The target is a bacterial heme-binding protein: MKRILFLALTLPLLLAHPAKAQLPVKKVLTLEVVKKITAAAEAEAKKRGATVVIVVLDDGGRLLLLERLDDTQVASVEVGIGKARTAAIFRRPSKVFEDQVRDGRVAALALPGATPLQGGIPIEFEGKVIGAIGVSGNTPQEDEDIAKVGAASAGVAIGQFRAK

The starting design is a 78-residue minibinder: SDVSPEALEFIRRLVESESAKEFAAIGREALERITDPEDLRTVGQGILMLGLQFIAQGSPDLEELLAETRRRLDELDS

A model of the two together, with the target as the first chain:
């Protein structure tokens, strides 16, 4: 039947389109979203009476914004960057590495780019790490609590405000 | 084996420290007691990395500890 011959001509053409490798598309933090994340963390720090450095990095650990509240010790700048970088590069709270050291898994002290101090939190959107926030200037737990407020604001800043 | 139980206990005490003063006292005790080069390297790395959490307190004792720790680690690598 001539229908089968016509399908055979079109079927090889359809099968001759193998899946090409595609470059994935990813969402990246914009400065507008980063400013909202930083403002949320700053508001939480001020509510606590805490002096902090707040650092937001992209998903590769590159600086997007750093804010040092007045009177925060300048040493907190590099510590805050280290906490945020750890969360960005390893996709986990920096506390995970502090807990490893506490538990005798001391290899975390020598991981390149890791600062094993609590206060770094991944920024997640749609189940993916799109950046990280680090906070330094107070107790490790208070620094982390402030960072979590900032990280949690990302979903609100992105998803709920896209209805423009 | 890479790290003795003594060195691991010093690391745990350093992680649990709540002030620059407490941290510096533990770090000095560790530098006085630890003689094994691998233990000293590990505890010294712990002092330098974990001590960062207290550096904003401006403690002279902590700053002296950090400086001495750097010297001791440099001597190990010479």
């Amino acid at each position: 039947m001539k229908r089968i011959l016509f399908l055979a001509l079109t079927l090889p053409l359809l099968l001759a389109h193998p899946a090409k490798a595609q470059l994935p598309v990813k969402k990246v933090l914009t400065l507008e979203v980063v400013k909202k994340i930083t403002a949320a963390a700053e508001a939480e720090a001020k509510k606590r009476g805490a002096t902090v450095v707040i650092v937001v990095l992209d998903d590769g650990g590159r600086l997007l914004l750093l804010e040092r509240l007045d009177d925060t010790q300048v040493a907190s700048v590099e510590v805050g960057i280290g906490k945020a970088r750890t969360a960005a590069i390893f996709r986990r709270p920096s506390k995970v590495f502090e807990d490893q050291v506490r538990d005798g898994r001391v290899a975390a002290l020598a991981l390149p780019g890791a600062t094993p101090l609590q206060g770094g939190i991944p920024i997640e959107f749609e189940g993916k790490v799109i950046g990280a926030i680090g906070v330094s200037g107070n107790t490790p737990q208070e620094d982390e609590d402030i960072a979590k407020v900032g990280a949690a604001s990302a979903g609100v800043a992105i998803g709920q405000f896209r209805a423009k | 084996s890479d790290v003795s139980p003594e060195a691991l206990e010093f690391i745990r005490r350093l992680v649990e420290s709540e002030s620059a003063k407490e941290f510096a006292a533990i770090g000095r005790e560790a530098l006085e007691r630890i003689t094994d080069p691998e233990d000293l390297r590990t505890v010294g790395q712990g002092i330098l990395m974990l001590g960062l959490q207290f550096i904003a307190q401006g403690s002279p004792d902590l700053e002296e500890l950090l400086a001495e720790t750097r010297r001791r680690l440099d001597e190990l690598d010479s």

The site combines helices and loops of the target, and the binder meets it with helices 1 and 3. From helix 1, Leu8 rests on the target's Gly104, Ile11 on Val106, and Val15 on Val101 and Arg102. From helix 3, Thr42 contacts the target's Val106, Met49 contacts Pro116, Gln53 contacts Leu117, Ile55 contacts Ala75, and Ala56 contacts Gln73.

All structures and outcomes here come from computational prediction and assessment of the interface, not from measurement. Each trial mutates the binder and is compared with the reference, the best design up to that point.

## Trial 1: Gln45Tyr + Leu50Met

Gln45Tyr + Leu50Met is predicted to be deleterious. Both helix 3 residues start with only glancing contacts, Gln45 with the target's Leu109 and Ala110, and Leu50 with Val101, Pro116 and Leu117. The mutant cannot be placed reliably on the target, so the cause is unclear. The starting design remains the reference.

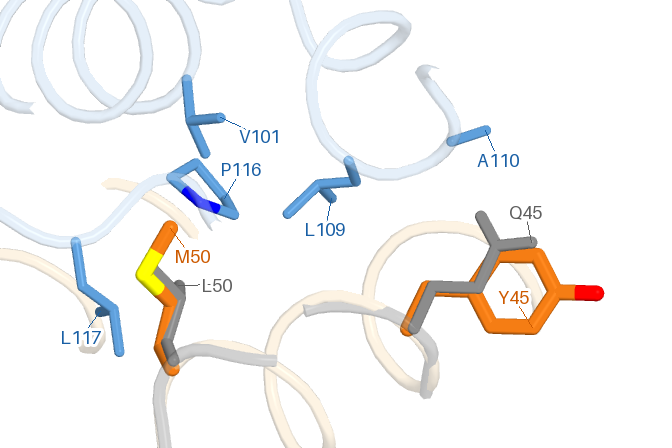
Gln45Tyr + Leu50Met near the target's Val101, Leu109, Ala110, Pro116 and Leu117, with old side chains gray, new ones orange and target residues blue. Only one of the repeated predictions is pictured each time, with dashes for its possible hydrogen bonds; the description keeps to bonds found in a majority of the models.

## Trial 2: Val15Ser + Leu52Phe

Val15Ser + Leu52Phe is predicted to be strongly deleterious, and no dependable complex emerges. Serine removes much of the nonpolar surface that Val15 sets against the target's Val101 and Arg102. Phenylalanine adds bulk where Leu52 just brushes Val79 and Leu117. Either could be responsible, and neither is kept.

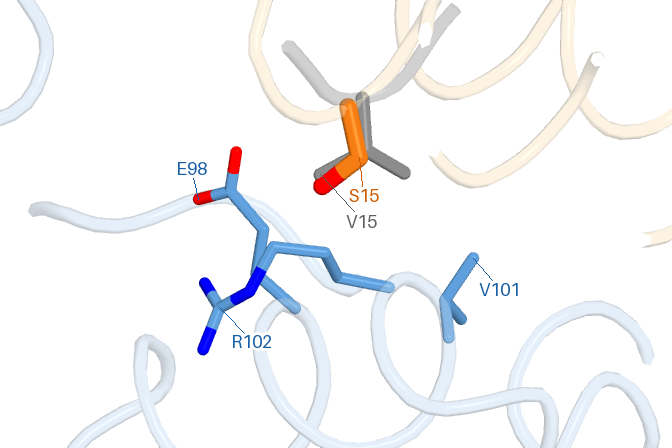
Val15Ser beside the target's Glu98, Val101 and Arg102.

## Trial 3: Leu8Asn + Met49Tyr

The pair Leu8Asn + Met49Tyr is predicted to be strongly deleterious. It alters two hydrophobic contacts, Leu8 on the target's Gly104 and Met49 on Pro116, making the first polar and the second a rigid ring. With the binding mode uncertain, their effects cannot be separated, and both are dropped.

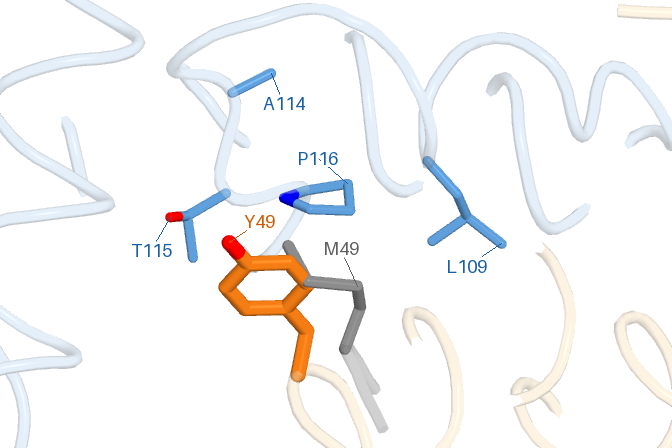
Met49Tyr with the target's Leu109, Ala114, Thr115 and Pro116.

## Trial 4: Met49Gln + Leu52Tyr

Met49Gln + Leu52Tyr is predicted to be deleterious. Glutamine is about as long as methionine, but its amide may suit the target's nonpolar Pro116 less well. Tyrosine enlarges position 52, near Val79 and Leu117. No trustworthy structure is available to check either idea, and the reference is unchanged.

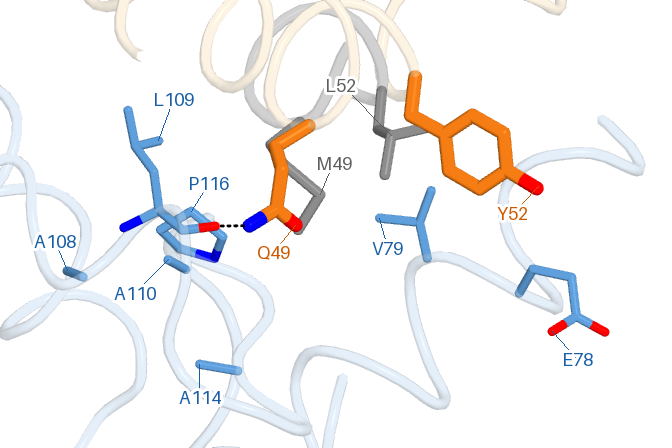
Met49Gln + Leu52Tyr among target residues including Val79, Leu109 and Pro116.

## Trial 5: Gln53Lys

Gln53Lys is predicted to be strongly beneficial. Gln53, on helix 3, packs against the target's Leu117. Lysine keeps that contact, reaches Pro140 and forms a salt bridge with Glu98. The likely explanation is that lysine suits both parts of this spot, with a hydrocarbon stem for the nonpolar residues and a positive tip for the carboxylate.

Contacts also appear elsewhere: the binder's Val15 meets Glu98, Glu16 meets Arg102, and Met49 meets Leu109. This design becomes the reference.

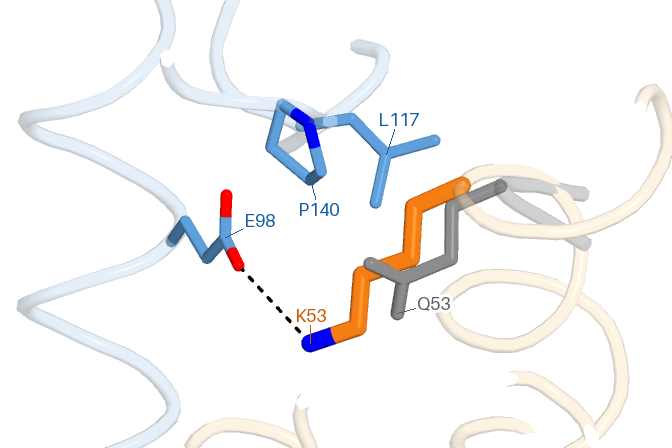
Gln53Lys with the target's Glu98, Leu117 and Pro140.

## Trial 6: Ala56Tyr + Gly58Asn

Together, Ala56Tyr + Gly58Asn are predicted to be beneficial. Ala56 sits against the target's Gln73, whereas the larger tyrosine lies along the loop of Gly137, Asn138 and Thr139. In a binder loop just past helix 3, Gly58 has no consistent contact, while asparagine hydrogen bonds to Gln73. Both the broader packing and the polar contact could contribute, and both mutations are carried forward.

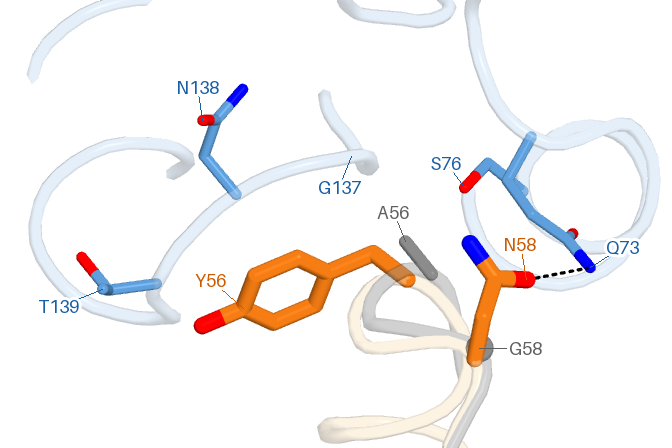
Ala56Tyr + Gly58Asn near the target's Gln73, Gly137, Asn138 and Thr139.

## Trial 7: Glu16Lys + Tyr56Pro

Glu16Lys + Tyr56Pro is predicted to be strongly deleterious. Lys16 still packs on the target's Arg102, as glutamate does, but puts positive charge beside positive charge. Pro56 keeps Gly137 while losing Asn138 and Thr139, and its missing backbone NH may disturb helix 3. Either is a plausible cost, and the reference stands.

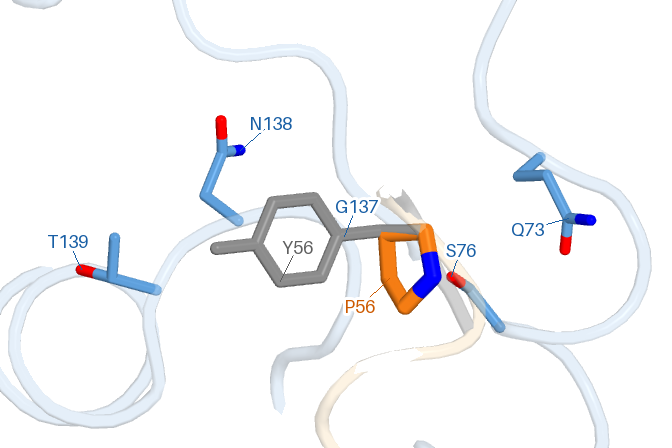
Tyr56Pro near the target's Gln73, Gly137, Asn138 and Thr139.

## Trial 8: Glu16Asp + Phe54His

Glu16Asp + Phe54His is predicted to be beneficial. On helix 1, the shorter aspartate turns a packing contact with the target's Arg102 into a salt bridge. Position 54, on helix 3, has no lasting target contact with either side chain, and the binder's Val15 loses touch with Val101. The salt bridge is the visible gain, but this pair cannot show that it causes the improvement. Both mutations enter the reference.

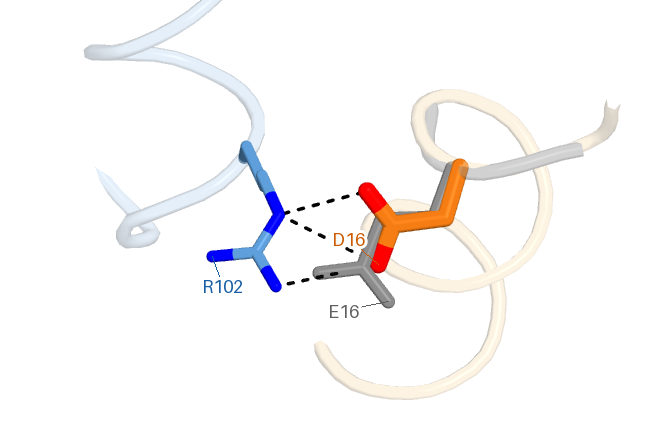
Glu16Asp beside the target's Arg102.

## Trial 9: Gly46Phe

On its own, Gly46Phe is predicted to be strongly deleterious. Gly46, on helix 3, only grazes the target's Leu109, while phenylalanine packs against Val101, Val106 and Leu109. That looks like a good hydrophobic match, but the binder's Ile11 loses Val106 and its Leu50 loses Leu109. The ring probably acts as a wedge, displacing neighbours from the same patch. Glycine stays.

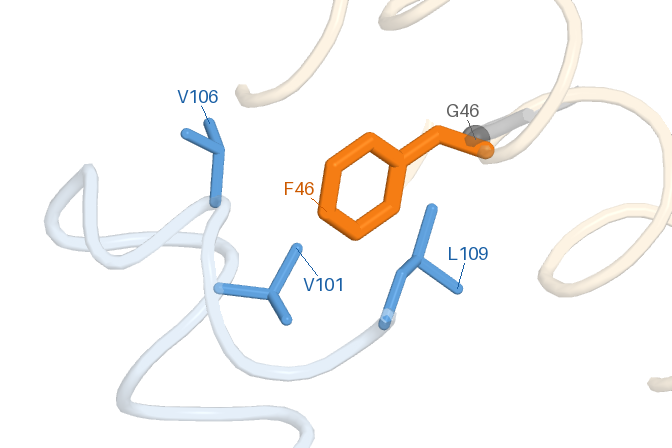
Gly46Phe against the target's Val101, Val106 and Leu109.

## Trial 10: Leu8Asn + Asn58Ser

Leu8Asn + Asn58Ser is predicted to be deleterious. Leucine packs on the target's Gly104, whereas asparagine only skims Gly104 and Val106. Asn58 touches Gln73 just lightly in the current reference, and serine does the same. The binder's Val15 regains Val101, yet the design still falls behind. Looser packing at position 8 is a plausible but unisolated cause, and neither mutation is kept.

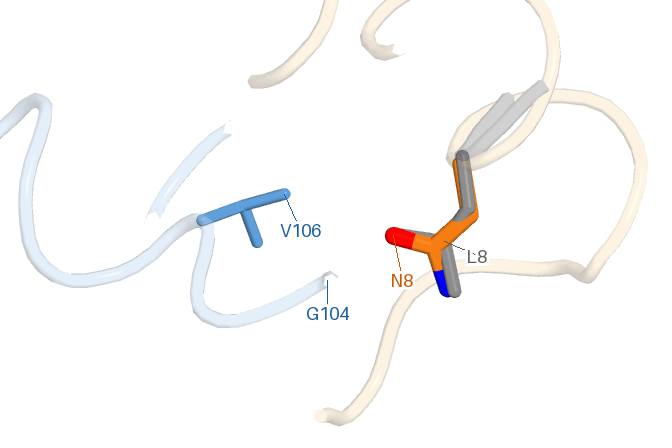
Leu8Asn near the target's Gly104 and Val106.

## Trial 11: Leu8His + Lys53Tyr

The combination Leu8His + Lys53Tyr is predicted to be strongly deleterious, leaving the binder's placement unresolved. Tyrosine lacks the charge for Lys53's salt bridge to the target's Glu98, and histidine puts a polar ring where Leu8 covers Gly104. The first change would fit the gain seen in trial 5, though both may matter. The reference is retained.

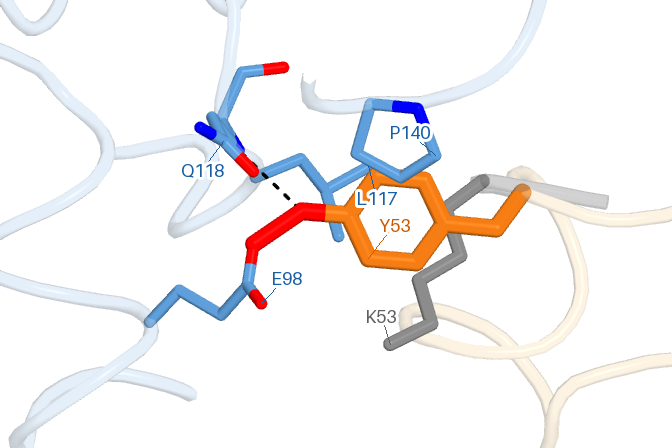
Lys53Tyr with the target's Glu98, Leu117, Gln118 and Pro140.

## Trial 12: Val15Asp

Val15Asp is predicted to be strongly deleterious. Valine packs against the target's Glu98 and Arg102. Aspartate keeps contact with Arg102, adding a salt bridge and a hydrogen bond to its backbone, but brings negative charge close to Glu98. The binder's Leu50 also loses Leu109, and Lys53 loses Leu117. Repulsion and the cost of shielding a charge from water probably outweigh the new bonds, so valine stays.

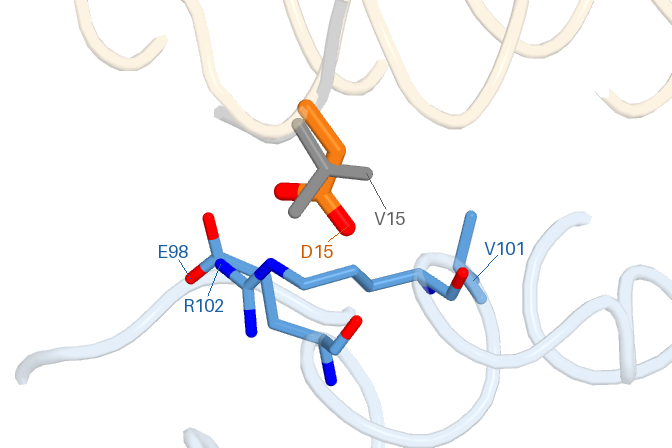
Val15Asp beside the target's Glu98, Val101 and Arg102.

## Trial 13: Val15Asn + Thr42Phe

Val15Asn + Thr42Phe is predicted to be strongly deleterious and is discarded. No reliable arrangement of the two chains results. Phenylalanine could crowd the target's Val106, which Thr42 already contacts. Asparagine follows serine and aspartate as a polar replacement for Val15 in a much poorer design, suggesting that nonpolar character matters there, although only aspartate is tested alone.

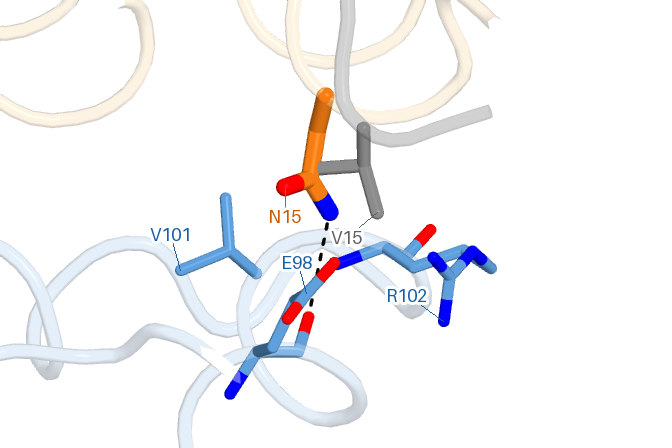
Val15Asn near the target's Glu98, Val101 and Arg102.

## Trial 14: Val3Trp + Leu8Ser

Val3Trp + Leu8Ser is predicted to be strongly deleterious. Val3, in the binder's N-terminal loop, hardly reaches the target's Val106. Tryptophan packs on Gly104 and Val106 and hydrogen bonds to the Gly104 backbone. However, Ser8 gives up leucine's contact with Gly104, and the binder's Leu50 loses Leu109. Contacts from a terminal loop may be a poor substitute for those from a helix, but tryptophan's own effect is unknown. Both are dropped.

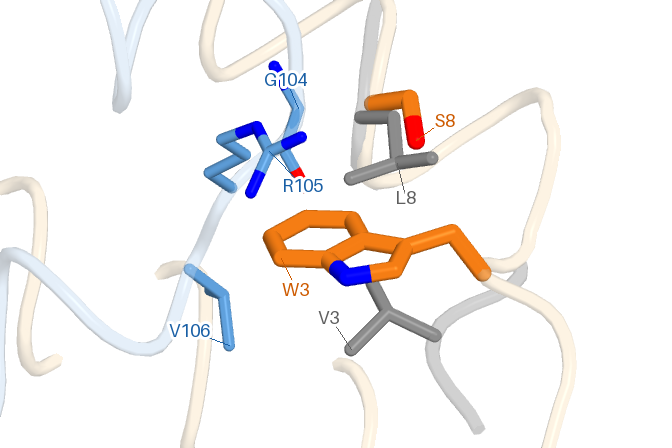
Val3Trp + Leu8Ser at the target's Gly104, Arg105 and Val106.

## Trial 15: Asp16Trp + Thr42Ala

Asp16Trp + Thr42Ala is predicted to be strongly deleterious. Tryptophan replaces the acid paired with the target's Arg102 with a large neutral ring, and alanine shortens the side chain that meets Val106. The modelled complex is too uncertain to show which matters, and the reference holds.

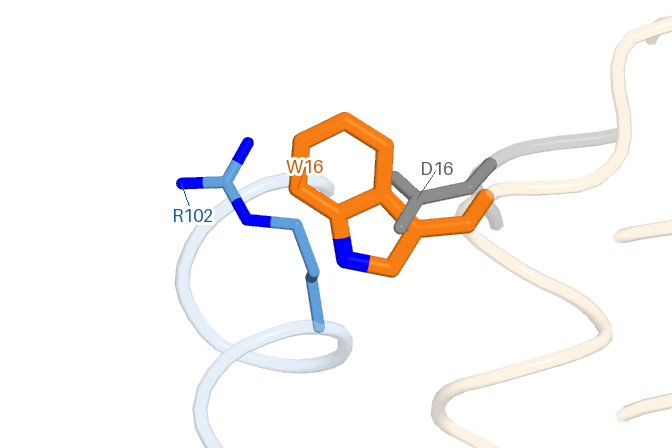
Asp16Trp beside the target's Arg102.

## Trial 16: Thr42Ile + Met49Ile

Thr42Ile + Met49Ile is predicted to be neutral. Isoleucine, branched like threonine, preserves position 42's contact with the target's Val106. At position 49 it keeps Leu109 and Pro116, losing only methionine's contact with Thr115. Both sites seem to tolerate a medium aliphatic side chain, but without a gain the pair is not adopted.

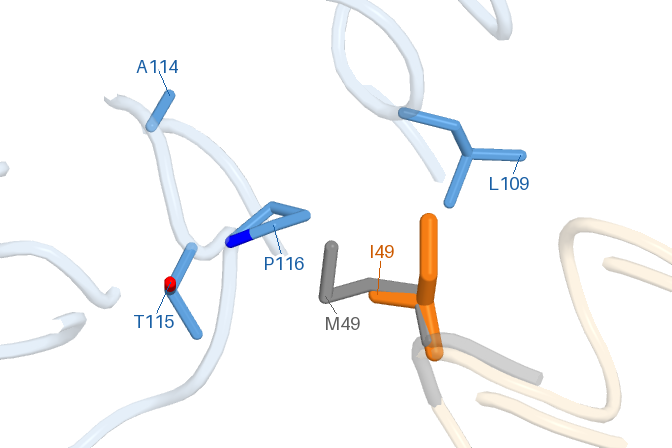
Met49Ile with the target's Leu109, Ala114, Thr115 and Pro116.

## Trial 17: Asp16Glu

Asp16Glu is predicted to be neutral, so aspartate stays. The salt bridge with the target's Arg102 reverts to simple packing at no evident cost. This reverses half of trial 8 and suggests that the bridge does not account for that gain. Phe54His may therefore contribute, in a way the target contacts do not explain.

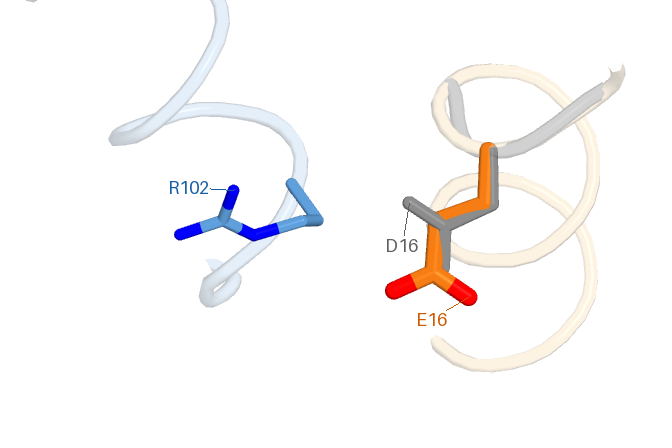
Asp16Glu beside the target's Arg102.

## The resulting design

The best design overall comes from trial 8 and carries Glu16Asp + Gln53Lys + Phe54His + Ala56Tyr + Gly58Asn: SDVSPEALEFIRRLVDSESAKEFAAIGREALERITDPEDLRTVGQGILMLGLKHIYQNSPDLEELLAETRRRLDELDS

It is predicted to be far better than the start, with a confidently modelled interface.

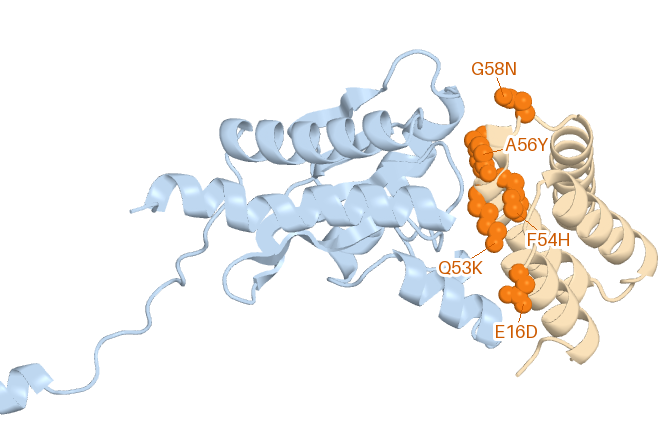
The whole final complex, with the target pale blue, the binder pale orange and side chains that differ from the start as orange spheres.

## What this target wants

The predictions most clearly favor lysine at binder position 53, pairing with the target's Glu98 while packing on Leu117 and Pro140. They also favor Tyr56 along the target's Gly137 to Thr139 loop, though its gain comes jointly with Asn58. Either acid serves at position 16, opposite Arg102.

The rest of the modelled interface relies mostly on medium, nonpolar side chains. On helix 1, Leu8 covers the target's Gly104, Ile11 meets Val106, and Val15 lies against Glu98 and Arg102. On helix 3, threonine or isoleucine at 42 meets Val106, methionine or isoleucine at 49 meets Leu109 and Pro116, and Leu50, Leu52 and Ile55 contact Leu109, Val79 and Ala75 respectively.

The predictions argue most directly against a bulky ring at binder position 46 and a negative charge at 15. Paired mutations also caution against polar residues at 8 or 15, aromatics at 42, 49 or 52, lysine at 16 and proline at 56. Extra contacts are not favored in themselves, particularly when existing packing is lost as they form.